The target is an XRE family transcriptional regulator from the Terrabacteria group.

Target sequence: MNRFGEKLRMLRNQRGLTLRQLGGMLEVDHSYVARLEKGEKMPNVAMVLKISQIFDVSTDVLIKDELEVDDGAAKNY

Starting minibinder sequence: SLMQRLVKKIELKLIAQLDKAMKENDPKEAKRVYRKLVKVILEKGVDPNDPELYQKLFEAVLKFGDFMKKARAEAAAAQ

Structure prediction before any mutation:
């Protein structure tokens, strides 16, 4: 999942959330969120699942580089 | 710890139930079990010192995603 950070930034921006607001929702520091978005950190399975629930996108959208955030992926799991 | 071993047992049982539902091509049951698995992972956690469990959970997430993509495509084709 090489595009996870890019997709997380897109989802955050689409919701108008700051790094601090998303960090609060994920119960992590905003600097950790920034590192996820830059690709400097890779999420574990629990973080992938939590982000999937917050943004109502499938885990596949987050994991699979060929899938896009804007393809109507809201819902699923 | 004892709590971590109990949670792992639950997580592995739910993976087995999910695998069974997918093999039986039962999307409703698979989705029901997957939601339970996700709830346990997020509420009870995963032992940070158990890389094999993390791998099994990640594989289950990917396998379920592939299963649901196929199930939705089959349902759409049947309409």
């Amino acid at each position: 999942m090489n595009r996870f950070g890019e997709k997380l930034r897109m989802l955050r921006n689409q919701r108008g959330l700051t790094l601090r607001q998303l960090g609060g929702m994920l119960e992590v520091d905003h600097s950790y969120v920034a590192r996820l978005e830059k690709g400097e950190k890779m999420p574990n399975v629990a973080m992938v699942l939590k982000i999937s629930q917050i943004f109502d996108v499938s885990t596949d959208v987050l994991i699979k580089d060929e899938l896009e955030v804007d393809d109507g992926a809201a819902k699923n799991y | 710890s004892l709590m971590q071993r109990l949670v792992k047992k639950i997580e592995l049982k739910l993976i087995a139930q999910l695998d069974k539902a997918m093999k039986e091509n039962d999307p409703k049951e698979a989705k029901r079990v997957y939601r339970k698995l996700v709830k346990v992972i997020l509420e009870k956690g995963v032992d940070p010192n158990d890389p094999e469990l993390y791998q099994k959970l990640f594989e289950a997430v990917l396998k379920f995603g592939d299963f649901m993509k196929k199930a939705r495509a089959e349902a759409a084709a049947a309409q």

All structures and effects on binding here are computed rather than measured, and rest on how a model judges the predicted interface.

## Variant 1: K63R

With K63R, the binder may well bind the target more avidly. Position 63 is in binder helix 3, and neither lysine nor arginine keeps a stable contact with the target. The positive charge is conserved, and the contacts do not explain the gain. This variant becomes the parent, the design on which further changes are made.

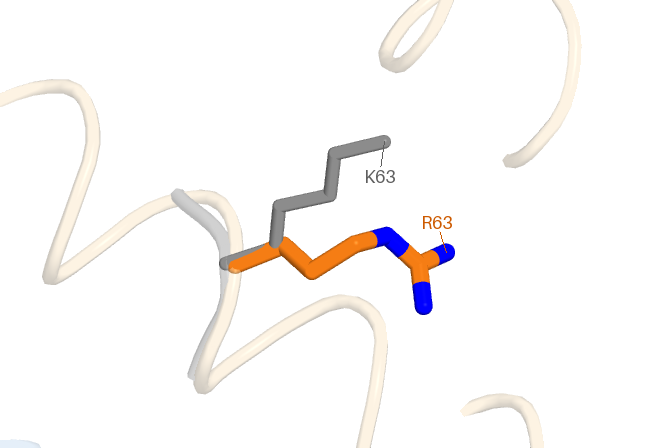
K63R, with no target residue near enough to draw; close-ups show old side chains in gray, new ones in orange and target residues in blue. Only one of the repeated predictions is pictured each time, with dashes for its possible hydrogen bonds; some don't hold up in repeat predictions, and the text doesn't count them.

## Variant 2: I10E, E11Q, F58M, R63K

Together, I10E, E11Q, F58M and R63K push predicted binding downward. In helix 3, binder F58 lies against target M1, V45 and I63, whereas M58 here keeps only V45. Binder positions 10 and 11, in helix 1, and position 63 make no lasting target contact before or after. Thinner packing may contribute, but R63K also undoes the previous gain, so no single change can be blamed. The parent stays.

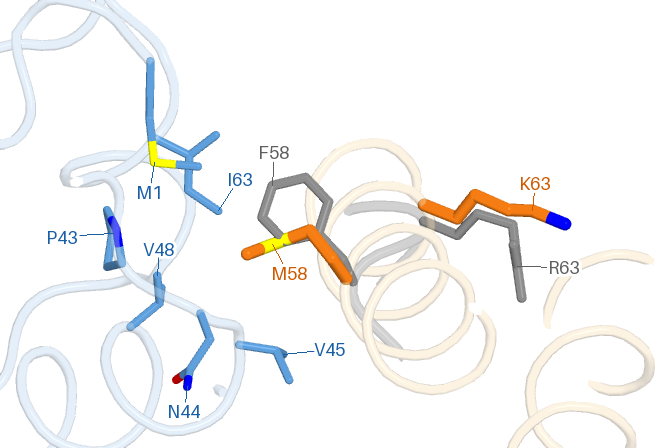
F58M and R63K, with target M1, P43, N44, V45, V48 and I63.

## Variant 3: F58I

The modelled interaction between the target and the F58I variant suffers badly. Isoleucine still meets target V45 and I63 but loses M1. New contacts elsewhere do not compensate: binder I41 meets target V45, binder L62 meets target D60, and binder Y54 hydrogen-bonds to the backbone of target P43. A short, beta-branched side chain probably fits this hydrophobic patch poorly. The parent keeps F58.

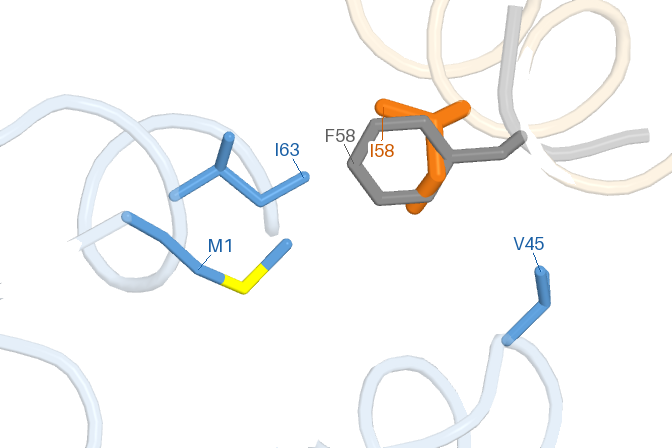
F58I, with target M1, V45 and I63.

## Variant 4: L42Q, V61I, F64W, D66N

The variant with L42Q, V61I, F64W and D66N is expected to bind far less tightly than the parent. In the parent, L42 in helix 2 rests against target A46, K50 and Q53. In helix 3, binder V61 meets target T59, binder F64 meets target Y77, and binder D66 forms a salt bridge with target K64 while lying near the like-charged target D60.

The variant cannot be placed reliably on the target, so its contacts are unknown. Making a packing residue polar and removing a salt bridge are both plausible costs. None of the changes is kept.

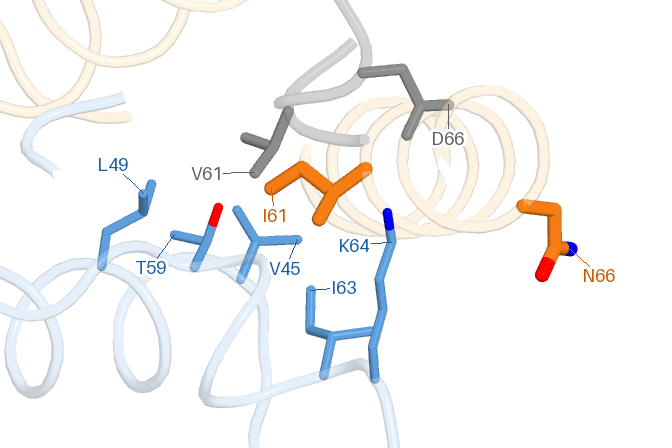
V61I and D66N, with target V45, L49, T59, I63 and K64.

## Variant 5: Y54D

For Y54D, the model predicts improved binding to the target. Binder Y54, in helix 3, lies against target N44 and V45. Aspartate keeps the N44 contact and forms a hydrogen bond to the V45 backbone. Target V45 begins a helix, where exposed backbone NH groups often welcome a small, negatively charged acceptor, which may explain the gain.

Packing also shifts: binder F58 gains target N44 and V48, and binder L42 trades target A46 for L49. Y54D is carried forward alongside K63R.

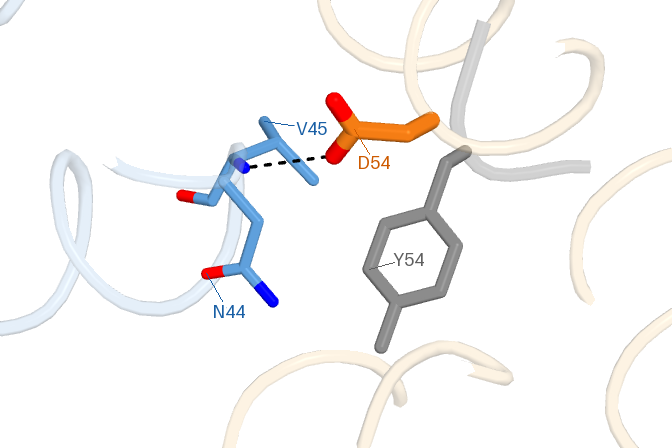
Y54D, with target N44 and V45.

## Variant 6: L42F

Predicted binding after L42F is reduced. Binder L42 touches target L49 and K50, and phenylalanine keeps both while adding Q53. Binder D54 also gains packing against target V45. More contact is thus no guarantee of a better interface, and the rigid ring may fit against this target helix less comfortably than leucine. The parent keeps L42.

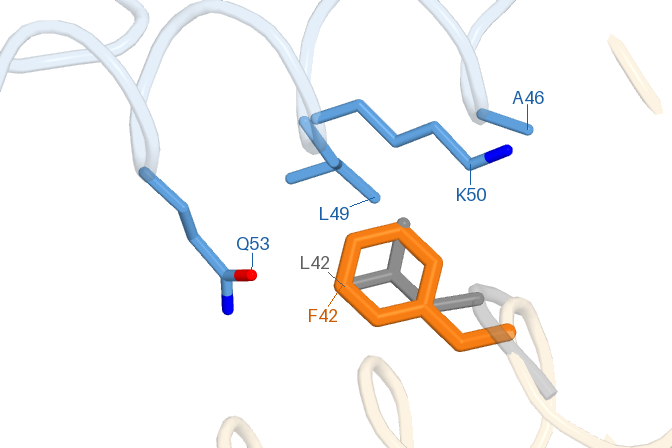
L42F, with target A46, L49, K50 and Q53.

## Variant 7: L57W

With L57W, the binder is predicted to bind much less avidly. Both side chains reach from helix 3 to target V45, so the contacts alone do not account for the drop. One possibility is that the bulky indole is hard to accommodate while finding no new partner. The change is dropped.

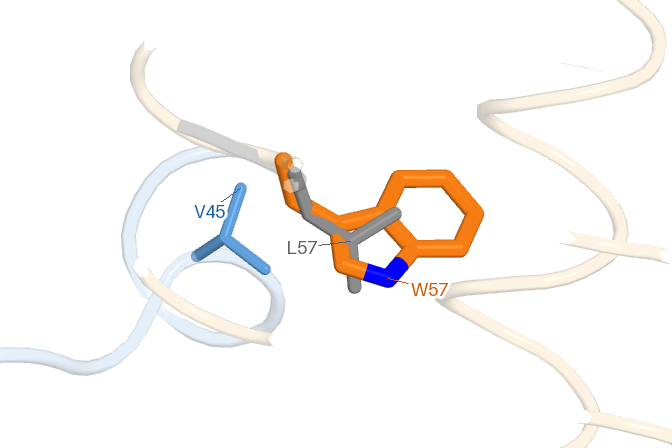
L57W, with target V45.

## Variant 8: K44Y, N49K, F58M, L62W

As a set, K44Y, N49K, F58M and L62W push computed binding upward. Binder L62, in helix 3, touches only target I63. Tryptophan extends that packing to target K64, and a hydrogen bond involving the backbone also links W62 to K64. Binder M58 keeps target M1, N44, V45 and V48 but gives up I63, and binder D66 no longer sits near the like-charged target D60. Binder positions 44, in helix 2, and 49, in a loop, have no persistent target contact either way.

The broad indole may complement the flexible methionine by covering target I63, but no change is tested alone. All four pass into the new parent.

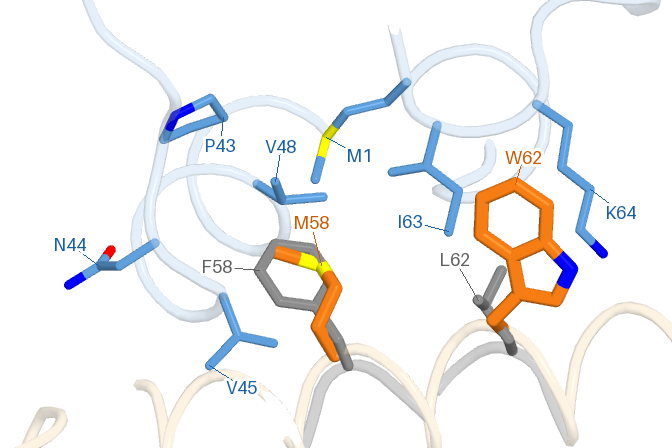
F58M and L62W, with target M1, P43, N44, V45, V48, I63 and K64.

## Variant 9: I41T, D54E, L57M, D66N

With I41T, D54E, L57M and D66N, the predicted interaction suffers greatly. In helix 2, binder T41 meets target A46 and L49, as isoleucine does. Binder E54 keeps the aspartate's contacts and adds packing against target V45, which binder M57 also still touches. At binder position 66, the salt bridge to target K64 becomes a hydrogen bond.

Elsewhere, binder M58 loses target N44 and V48, and binder W62 loses its hydrogen bond to target K64. A more polar contact, a missing charge pair and looser packing may add up. The parent is retained.

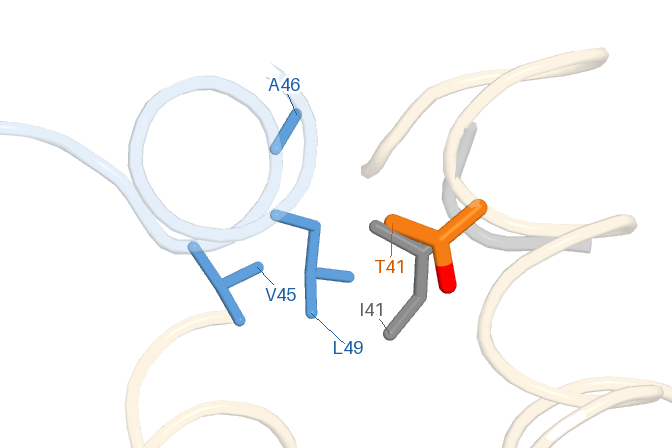
I41T, with target V45, A46 and L49.

## Variant 10: D66W

The D66W variant should, by prediction, bind less tightly than the parent. Tryptophan lies against target K64, where aspartate forms a salt bridge. An indole can pack along a lysine side chain, but this apparently does not make up for the lost charge attraction. Binder D66 stays.

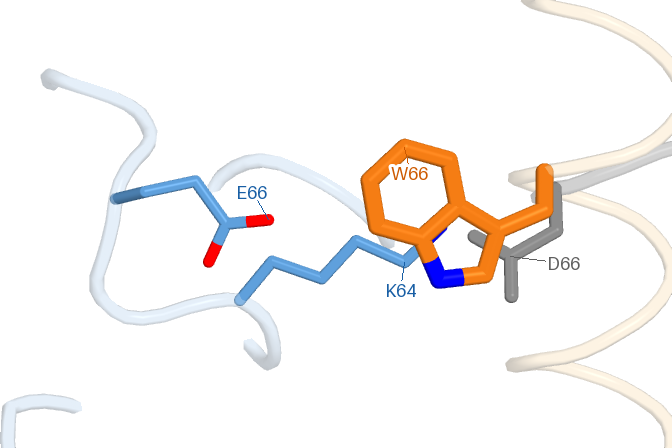
D66W, with target K64 and E66.

## Variant 11: D66K

For D66K, the model reports severely impaired binding. The salt bridge to target K64 disappears, and the new lysine only grazes target D60. Binder W62 also loses its hydrogen bond to target K64. Putting a positive charge near that lysine probably turns attraction into repulsion, which would explain a larger penalty than with neutral tryptophan. The parent is unchanged.

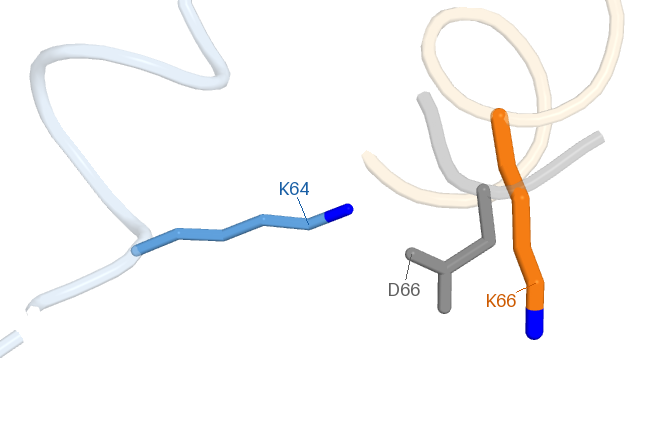
D66K, with target K64.

## Variant 12: V61I

Computed binding after V61I is about the same. Binder V61 touches target T59, and isoleucine also reaches target V45 and L49. The site seems to have room for slightly more hydrocarbon without rewarding it. The parent keeps valine.

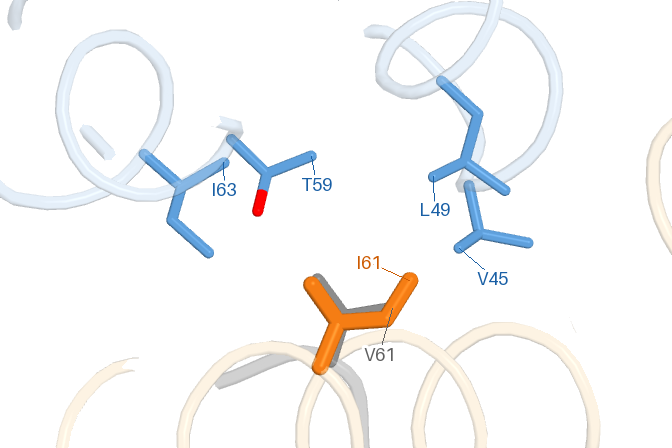
V61I, with target V45, L49, T59 and I63.

## Variant 13: V46A, L57R, F64L, R72S

With V46A, L57R, F64L and R72S, the binder is expected to bind far less avidly. Binder loop position 46 loses its faint contact with target V45. Binder R57 still meets target V45 and binder L64 still meets target Y77, while position 72, in helix 3, has no stable partner before or after. Binder M58 trades target N44 and V48 for I63, and binder L42 and D54 gain packing against target A46 and V45, respectively.

A charge beside the nonpolar valine and the loss of an aromatic partner for the tyrosine are possible causes, though their effects cannot be separated. The variant is set aside.

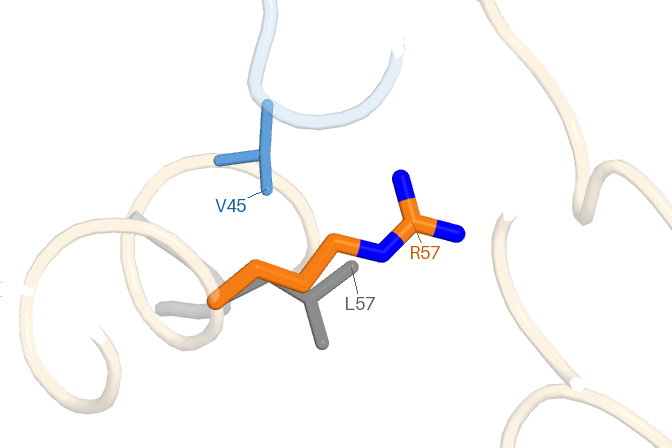
L57R, with target V45.

## Variant 14: D54L, M58I, D66Y, R72Q

Combined, D54L, M58I, D66Y and R72Q push predicted binding sharply downward. The model finds no dependable arrangement for this complex. In the parent, D54 hydrogen-bonds to the target V45 backbone, M58 covers target M1, N44, V45 and V48, and D66 pairs with target K64, while R72 has no regular target contact.

Leucine's side chain cannot accept a hydrogen bond, tyrosine lacks the negative charge, and isoleucine at 58 already fares poorly in variant 3, so several losses may coincide. The parent stays.

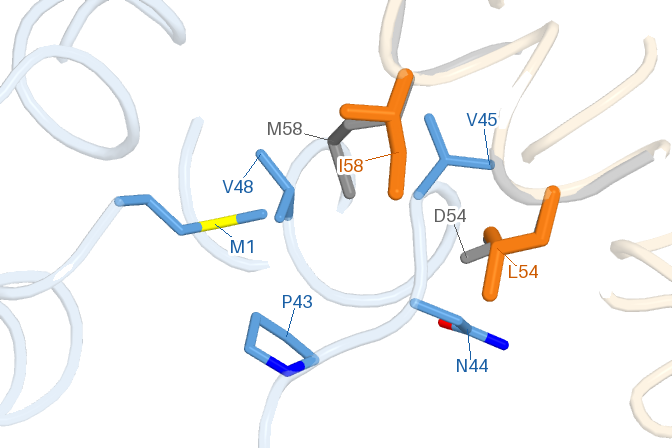
M58I and D54L, with the variant laid onto the parent's pose beside target M1, P43, N44, V45 and V48.

## Variant 15: I41S

The modelled interaction between the target and the I41S variant suffers heavily. Binder I41 sits against target A46 and L49, while serine merely brushes L49. The hydrogen bond between binder W62 and target K64 is lost as well. A new hydrogen bond from binder Y34 to target T59, and packing of binder V46 and D54 against target V45, do not offset this. The nonpolar surface probably needs more hydrocarbon than a small, polar serine offers. The parent keeps I41.

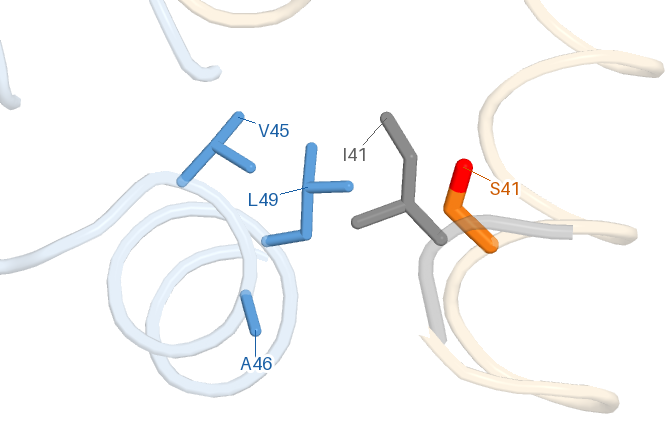
I41S, with target V45, A46 and L49.

## Variant 16: Y34G

The Y34G variant is predicted to bind much less tightly than the parent. Binder Y34, in helix 2, rests against target Y77, and glycine has no side chain to do so. Binder W62 again loses its hydrogen bond to target K64. Lost aromatic packing is a likely cause, and glycine may also destabilize the helix. The change is not kept.

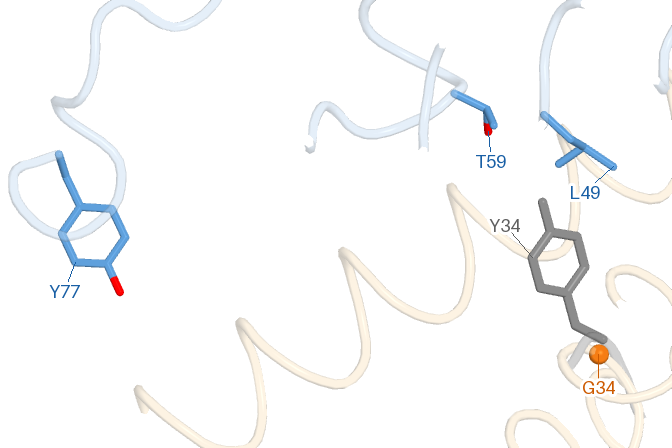
Y34G, with target L49, T59 and Y77.

## The best design and what the predictions favor

The best design is variant 8, which carries K44Y, N49K, Y54D, F58M, L62W and K63R. It is predicted to bind far better than the starting design, and its interface is modelled with confidence.

Final sequence: SLMQRLVKKIELKLIAQLDKAMKENDPKEAKRVYRKLVKVILEYGVDPKDPELDQKLMEAVWRFGDFMKKARAEAAAAQ

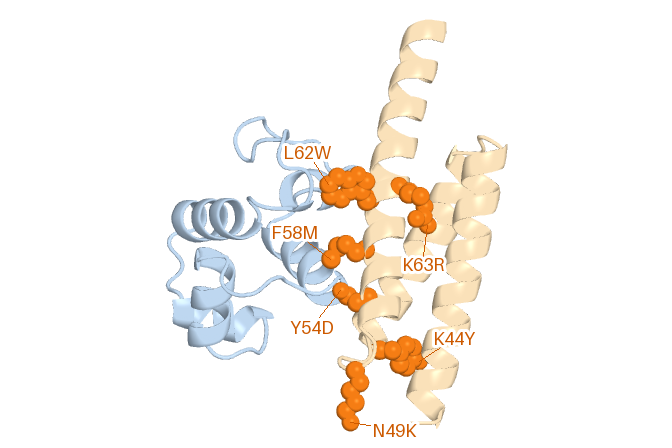
The final complex, with the target in pale blue, the binder in pale orange and side chains that differ from the start as orange spheres.

On binder helix 2, the predictions favor aliphatic residues: V38, I41 and L42 all meet target L49, with I41 also reaching target A46 and L42 reaching target K50 and Q53. Binder Y34 joins F64 and M68 of helix 3 against target Y77, which suggests keeping large aromatic or hydrophobic side chains there.

Along helix 3, they favor a hydrophobic stretch flanked by aspartates. Binder D54 hydrogen-bonds to the target V45 backbone, and binder D66 pairs with target K64. Between them, the best design places leucine at 57 against target V45, methionine at 58 across target M1, N44, V45 and V48, and tryptophan at 62 against target I63 and K64. The last two choices are supported only as part of a combined change. Binder position 61, against target T59, accepts valine or isoleucine.

In the binder, the predictions argue against glycine at 34, a small polar residue at 41, bulky rings at 42 or 57, isoleucine at 58, and removing or, above all, reversing the negative charge at 66.